A nanobody against an Achromobacter carbohydrate isomerase

The starting design is a nanobody of 121 residues that sits against several strands and loops of a carbohydrate isomerase from Achromobacter, using all three of its CDR loops and a little of its framework. The target chain may be just one domain of the enzyme. Every structure and outcome here is computed, so a change in binding is a prediction and never a measurement.

Target sequence: MSIYVITAVRRNPETGNVTRVLWGRADPDANGWNSPQIEADAMDVVDAIMSGDTVTTRHAVVGGHVAGRDVRVEVQAHGVEVLRSEASDDANLRGLEDLPEF

Starting nanobody: DVQLQESGGGSVQAGGSLTLSCTASGLRSPFYEIGWYRQAPGKERELIATIALLDMTWYKDSVQGRFIITRDNTGDNTKSTVTLQMNRLKPEDTAVYYCNTQDYKYKEDTWGQGTRVTVSS

Computed backbone of the complex, before any changes:
């Protein structure tokens, strides 16, 4: 099981759905990566989640950054797979919708 | 256009330290990554360290724990200075070191001229 972190997204302007990401395999013990950050297709993120990997987000704050909600796959009409933030009881947790667009 | 100014190379005895610096100017967006590559004689250029969004870093195994990449966050999105602190240098670290910027928004890839590091035994 690997942990991936998304730091920025590109969205379809018509639907708002994530189409591309900047992400990497996170080092769970440090502020760092286990592999260089890369640009990837949203379907690569879907594949990672479906294979049992954890995908989460990370967001800039004053003086550092904070982890956001995990990312899940939502299956829509005709089997279309889209990325969404996991539901959270903490309304202040940031999610996929809060990431900057590149 | 992005401009890169590298400095800090030189000769040092094994076990010594050097600090490389790369100043990037003319950056067009905050969506860039700065990396250090090196190329030893007769070898392929290899990526050894990066600093990405949120100052998240990556190191190649051969330099992990010895090299430290940091960035000066001035709040000016057009300029960035990145340093590579190289400690406990070994003769196999002898190479030309290149700074590179990659902007993911505008798809720009810029290289410095390189700075030579020589580590004698």
């Amino acid at each position: 099981m690997s942990i991936y972190v998304i730091t920025a997204v590109r969205r379809n302007p018509e639907t708002g759905n994530v189409t591309r990401v900047l992400w990497g395999r996170a080092d769970p013990d440090a502020n760092g990566w286990n592999s260089p950050q890369i640009e990837a297709d949203a379907m690569d993120v879907v594949d990672a989640i479906m294979s049992g990997d954890t995908v989460t987000t990370r967001h800039a704050v004053v003086g550092g950054h904070v982890a956001g909600r995990d990312v899940r796959v939502e299956v829509q009409a005709h089997g279309v797979e889209v990325l969404r933030s996991e539901a959270s009881d903490d309304a202040n947790l940031r999610g996929l919708e809060d990431l900057p667009e590149f | 256009d992005v401009q890169l100014q590298e400095s800090g190379g030189g000769s040092v005895q094994a076990g010594g330290s050097l600090t490389l610096s790369c100043t990037a100017s003319g950056l067009r967006s905050p969506f860039y990554e700065i990396g250090w590559y090196r190329q030893a004689p007769g070898k392929e250029r290899e990526l050894i360290a990066t600093i990405a969004l949120l100052d998240m870093t990556w190191y190649k195994d051969s330099v992990q724990g010895r090299f430290i990449i940091t960035r000066d966050n001035t709040g000016d999105n057009t300029k960035s200075t990145v340093t590579l602190q190289m400690n406990r240098l070994k003769p196999e670290d002898t190479a030309v070191y290149y700074c590179n910027t990659q902007d993911y928004k505008y798809k720009e890839d810029t290289w410095g001229q390189g700075t030579r590091v020589t580590v004698s035994s």

Residues are numbered sequentially along each chain, not by an antibody scheme. From the binder's CDR1, Phe31 rests against target Ala8, Pro100, Glu101 and Phe102. CDR2 lies along the target loop from Trp33 to Gln37 and reaches the strands around Thr7 and Ala60, while framework Leu47 meets target Pro36. CDR3 covers target Leu22, Glu39 and Phe102. Each round alters the reference, meaning the best design so far, and is compared with it. The starting design is the first reference.

Round 1 makes the substitution Leu54Arg in CDR2, where the leucine nestles among target Thr7, Arg58, Ala60 and His65. The variant ranks worse, and the model cannot place it on the target with confidence. Arginine brings a long, positively charged side chain to a spot beside the target's own Arg58, so repulsion and poor fit are both plausible causes.

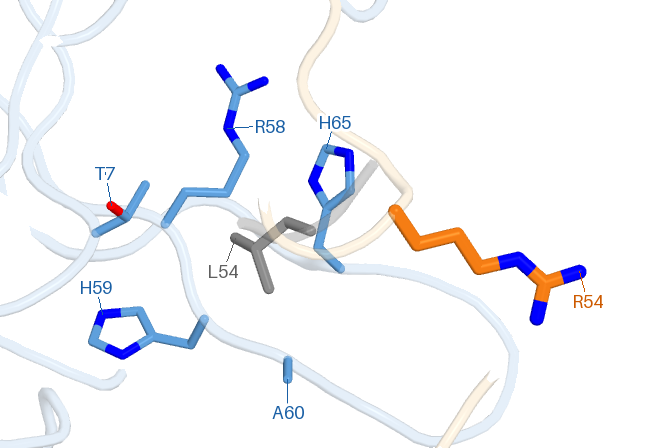
Leu54Arg laid onto the reference pose near target Thr7, Arg58, Ala60 and His65, with the old side chain gray, the new one orange and target residues blue. Here and below, any dashes link polar atoms that lie close in one sampled model; the text follows the consensus of the predictions, so the two can differ.

In round 2 the substitution is Lys107Arg in CDR3. The lysine forms a salt bridge with target Glu39 and lies near the like charge of target Arg10. The ranking is about the same, so the reference stands. Arginine keeps the salt bridge and also comes near target Arg20, while the backbone at binder positions 104 and 105 gains hydrogen bonding to Arg10. The added bonding and the added repulsion may roughly cancel.

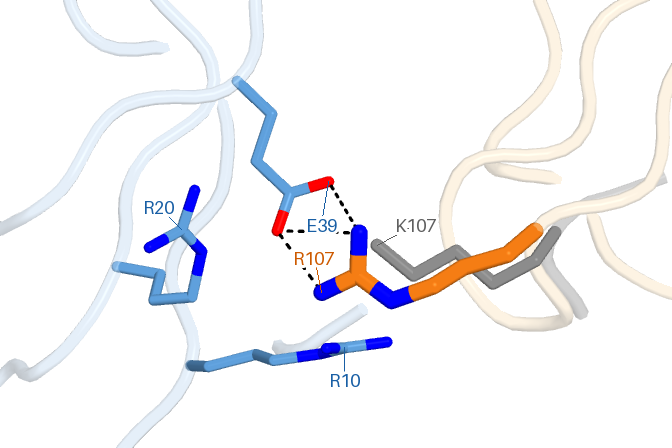
Lys107Arg with target Arg10, Arg20 and Glu39.

Round 3 tries Leu54Trp, again replacing the leucine that touches target Thr7, Arg58, Ala60 and His65. By the model, this variant is less likely to bind. No reliable arrangement of the complex emerges. Tryptophan is hydrophobic like leucine, but its rigid double ring is much larger and probably does not fit the same space.

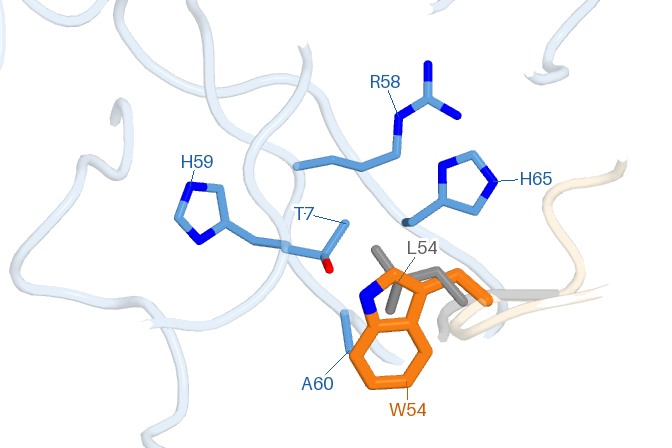
Leu54Trp beside target Thr7, Arg58, Ala60 and His65.

Round 4 combines Asp55Leu+Trp58Leu in CDR2. Asp55 only grazes target Asn31, whereas Trp58 lies along target Trp33, Asn34, Ser35 and Pro36. The pair ranks worse, and its placement is uncertain. Losing the broad indole face is the natural suspect, since leucine cannot cover as much of the loop. However, Asp55 could help shape CDR2, and neither substitution is tested alone.

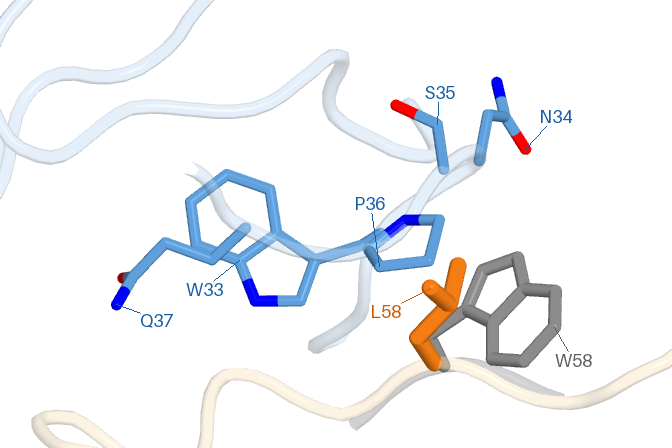
Trp58Leu laid onto the reference pose, along the target loop from Trp33 to Gln37.

Round 5 turns to CDR3 with Lys105Ala, shortening a side chain that leans on target Phe102. The model finds this design more likely to bind, and it becomes the reference. Alanine makes only faint contact with target Arg10 and Phe102, so new packing is an unlikely explanation. The benefit may come from removing a flexible, positively charged side chain from the neighborhood of Arg10.

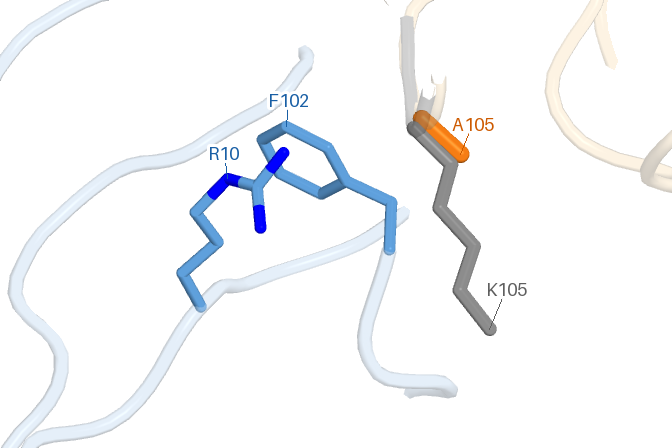
Lys105Ala with target Arg10 and Phe102.

With Ala105 in place, round 6 tests Tyr104Phe. This CDR3 tyrosine contacts target Leu22, Glu39 and Phe102 and hydrogen bonds to the backbone of Gln37. The ranking hardly moves, and the tyrosine stays. Phenylalanine keeps the same packing partners and lacks the bond to Gln37, while its backbone bonds to target Arg10. Elsewhere, binder Leu54 loses touch with target Thr7. The ring appears to matter more here than the hydroxyl.

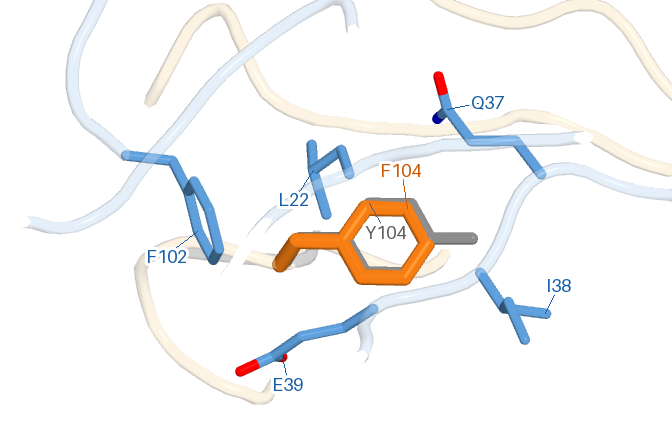
Tyr104Phe among target Leu22, Gln37, Ile38, Glu39 and Phe102.

Round 7 makes Phe31Val in CDR1, where the ring sits against target Ala8, Pro100, Glu101 and Phe102. This variant ranks far worse. The model no longer settles on a convincing complex. Valine is nonpolar too, but it is short and branches close to the backbone, so it probably cannot span the gap between the Ala8 strand and the end of the target chain.

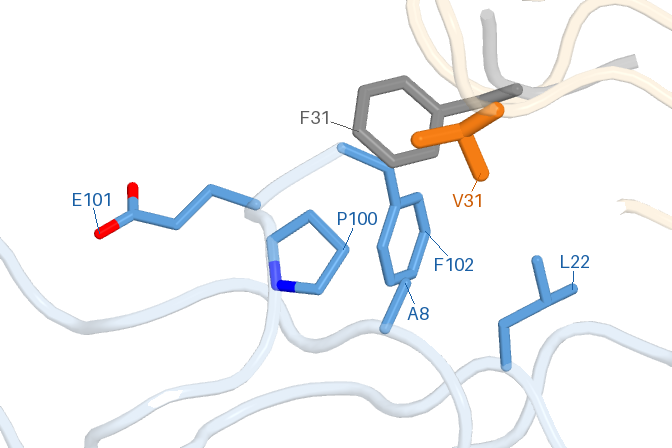
Phe31Val with target Ala8, Leu22, Pro100, Glu101 and Phe102.

Round 8 pairs Tyr104Trp+Lys107Arg. In the reference, Tyr104 touches target Leu22, Glu39 and Phe102 and bonds to the Gln37 backbone, while Lys107 pairs with Glu39 near Arg10. Together the substitutions rank better, and both enter the new reference. Trp104 lies against target Leu22, Ile38 and Glu39, with its backbone bonded to Arg10. Arg107 holds the salt bridge, close to Arg10 and Arg20. The larger ring may fill the surface near Ile38 more fully, but this round cannot divide the credit between the two.

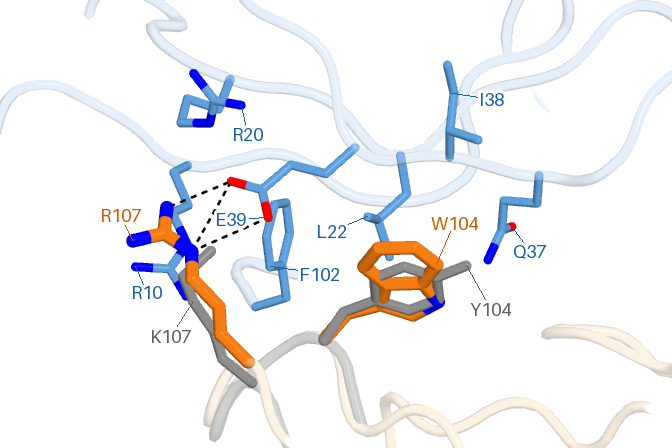
Tyr104Trp+Lys107Arg with target Arg10, Arg20, Leu22, Ile38, Glu39 and their neighbors.

Round 9 introduces Leu53Phe in CDR2. In the current reference this leucine only brushes target Thr7, Leu22 and Gln37. Binding becomes less likely, by the model, and the leucine is kept. Yet the new ring makes firmer contact with target Thr7 and Pro100, and binder Phe31 now reaches target Leu22. The contacts do not explain the loss, a reminder that touching more of the target need not improve a design.

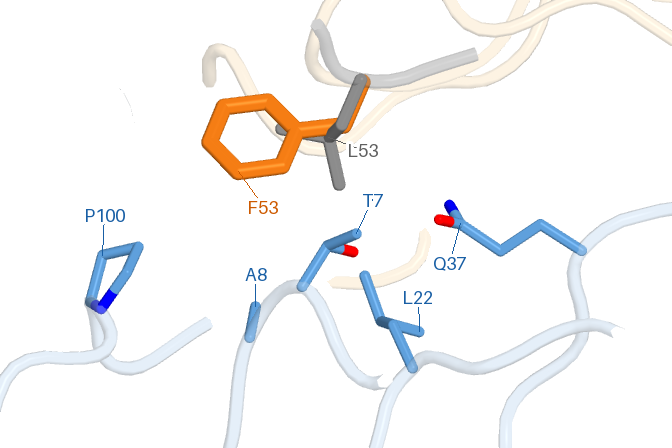
Leu53Phe near target Thr7, Ala8, Leu22, Gln37 and Pro100.

Round 10 stays in CDR2 with Ala52Gly+Met56Phe. Ala52 rests on target Gln37, and Met56 lies against target Trp33 and Arg58. The combination ranks worse than the reference. Glycine all but loses the contact with Gln37, while phenylalanine keeps the methionine's partners and adds His65. Glycine may loosen the loop, or the rigid ring may fit less comfortably than a flexible methionine, and the two effects cannot be separated here.

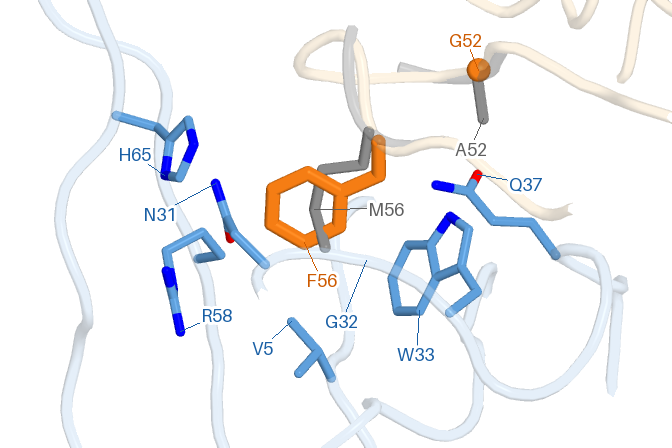
Ala52Gly+Met56Phe with target Trp33, Gln37, Arg58, His65 and nearby residues.

Round 11 applies Arg107Lys, restoring the original residue while keeping Trp104. The arginine pairs with target Glu39, near Arg10 and Arg20. The lysine version ranks worse, so Arg107 remains. Lysine has the same salt bridge and the same positive neighbors, which leaves the difference unexplained by contacts, though arginine's flat guanidinium group might engage Glu39 with better geometry. Since exchanging these residues made little difference in round 2, the preference seems to depend on the surrounding CDR3 sequence.

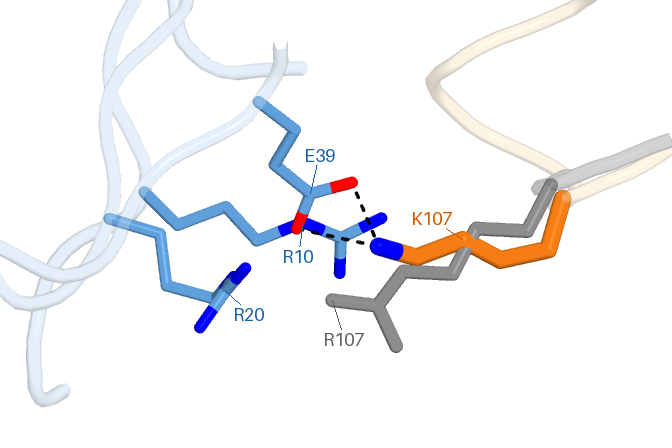
Arg107Lys beside target Arg10, Arg20 and Glu39.

In round 12 the substitution is Thr57Leu, at a CDR2 residue whose backbone hydrogen bonds to the backbone of target Trp33. The model judges this variant far less likely to bind and cannot dock it reliably. Leucine has the same backbone groups, so the effect is presumably indirect. Threonine favors an extended, strand-like conformation and may hold this segment in position for the bond.

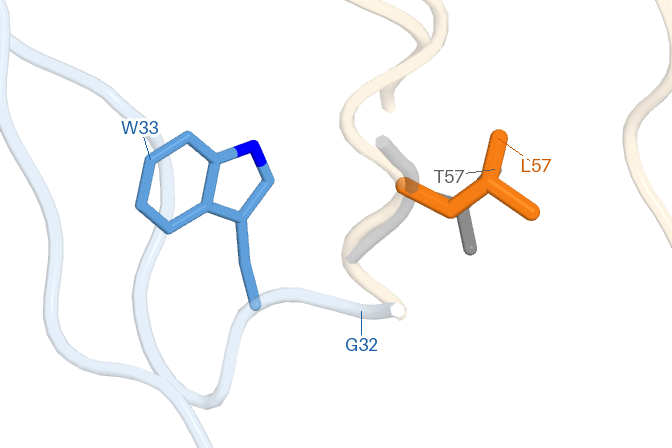
Thr57Leu laid onto the reference pose, next to target Gly32 and Trp33.

Round 13 tests Leu54Thr. In this reference the leucine contacts target Arg58, His59, Ala60 and His65. The result ranks far worse, with no dependable position for the nanobody. Threonine is smaller and more polar and probably leaves the site underfilled. Taken with arginine and tryptophan, it suggests that this site selects for both leucine's size and its nonpolar character.

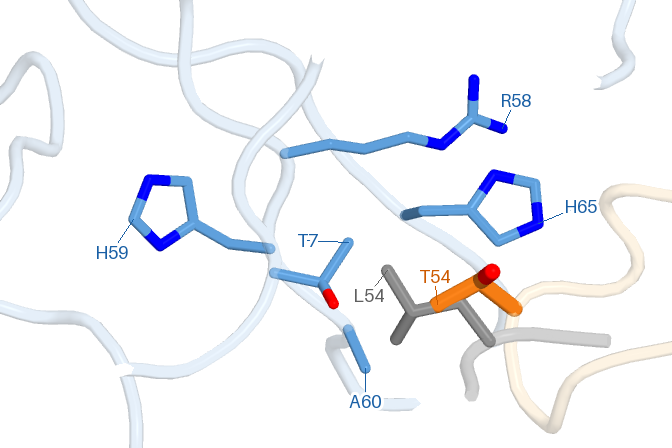
Leu54Thr with target Thr7, Arg58, His59, Ala60 and His65.

Round 14 makes Trp104Leu, replacing the CDR3 ring that covers target Leu22, Ile38 and Glu39 and whose backbone bonds to Arg10. By the model, binding is much less likely. The placement of the nanobody becomes uncertain. Tyrosine, phenylalanine and tryptophan have all supported a complex at this position, so the inference is that it needs a flat aromatic surface, which leucine lacks.

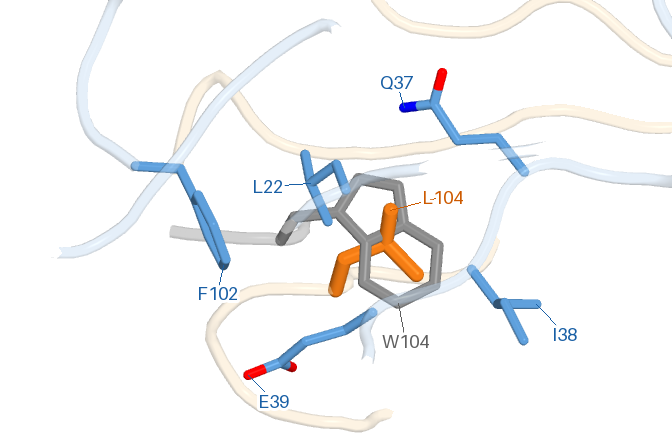
Trp104Leu among target Leu22, Gln37, Ile38, Glu39 and Phe102.

Round 15 joins Leu53Tyr+Trp104Phe. Leu53 lightly touches target Thr7, Leu22 and Gln37, and Trp104 covers Leu22, Ile38 and Glu39. The variant ranks about level with the reference, which is retained. Tyr53 contacts target Thr7 and Pro100, and binder Phe31 gains Leu22. Phe104 preserves the tryptophan's contacts, including the backbone bond to Arg10, and adds Phe102. This fits an aromatic preference at 104, although one substitution could be offsetting the other.

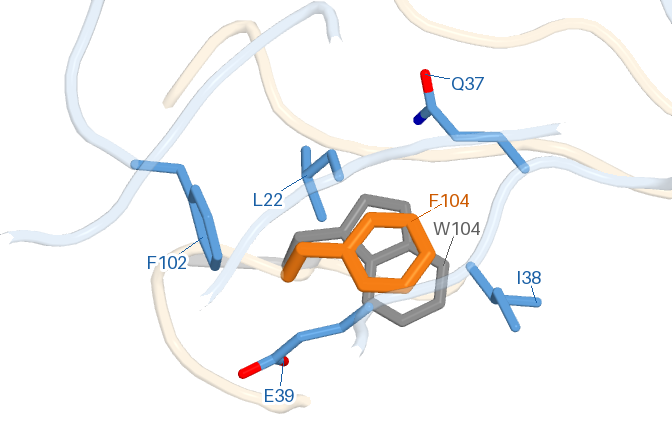
Trp104Phe with target Leu22, Gln37, Ile38, Glu39 and Phe102.

Round 16 makes Glu33Thr in CDR1, where the binder's glutamate hydrogen bonds to target Gln37. This design ranks better and takes over as the reference. Threonine gives up the hydrogen bond and scarcely reaches Gln37, so the contacts alone do not account for the gain. One possibility is that shielding a charged carboxylate from water costs more than its hydrogen bond repays.

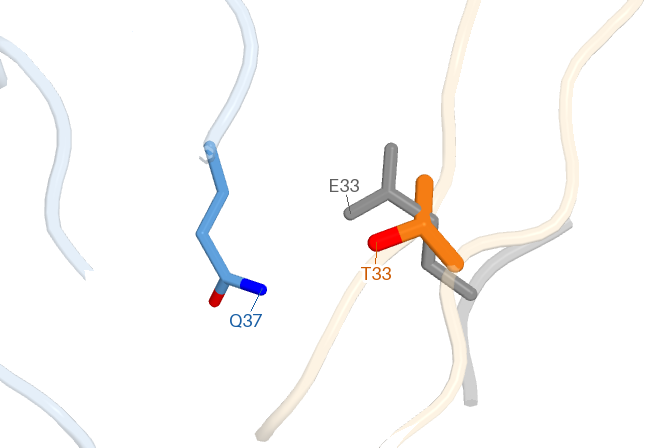
Glu33Thr beside target Gln37.

Round 17 tries Ala52Asp, at the CDR2 alanine that rests on target Gln37. By the model, the variant is about as likely to bind as the reference, so alanine stays. Aspartate instead lies against target Trp33 and hydrogen bonds to it, while binder Leu53 loses its contact with target Thr7. The new bond may just offset the lost packing and the cost of bringing a charge into the interface.

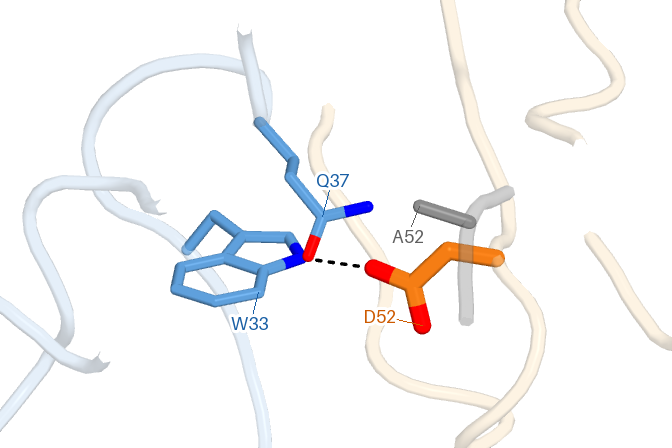
Ala52Asp with target Trp33 and Gln37.

The best design overall is the reference from round 16, carrying Glu33Thr+Tyr104Trp+Lys105Ala+Lys107Arg. It ranks far better than the start, although its predicted interface is only moderately confident. CDR2 is unchanged in sequence, and in CDR3 the backbones of Trp104 and Ala105 hydrogen bond to target Arg10.

Final nanobody: DVQLQESGGGSVQAGGSLTLSCTASGLRSPFYTIGWYRQAPGKERELIATIALLDMTWYKDSVQGRFIITRDNTGDNTKSTVTLQMNRLKPEDTAVYYCNTQDWAYREDTWGQGTRVTVSS

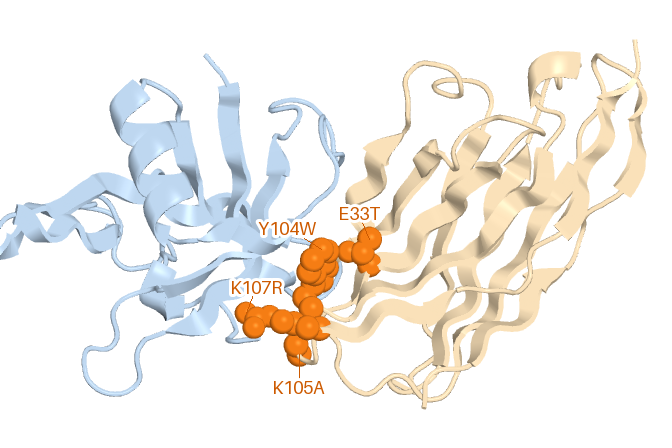
The whole final complex, with the target pale blue, the binder pale orange and the side chains that differ from the start shown as orange spheres.

For this target, the predictions favor an interface carried by a few well-fitted side chains. Binder position 31 does best with phenylalanine against target Ala8 and Pro100 to Phe102, and position 54 with leucine beside Arg58, Ala60 and His65. Position 104 calls for an aromatic ring over target Leu22, Ile38 and Glu39, with tryptophan in the best design. Along the target's Trp33 loop, the predictions favor keeping Thr57 and, on less direct evidence, Trp58. At 107, arginine is preferred for the salt bridge to target Glu39 when Trp104 is present.

The predictions also favor small, uncharged residues at binder positions 33 and 105, even at the price of an existing contact. They argue against trading the rings at 31 and 104 for aliphatic side chains, putting a charged, bulkier or smaller polar residue at 54, or placing leucine at 57. Added bulk at 53 brings more contact with no predicted benefit.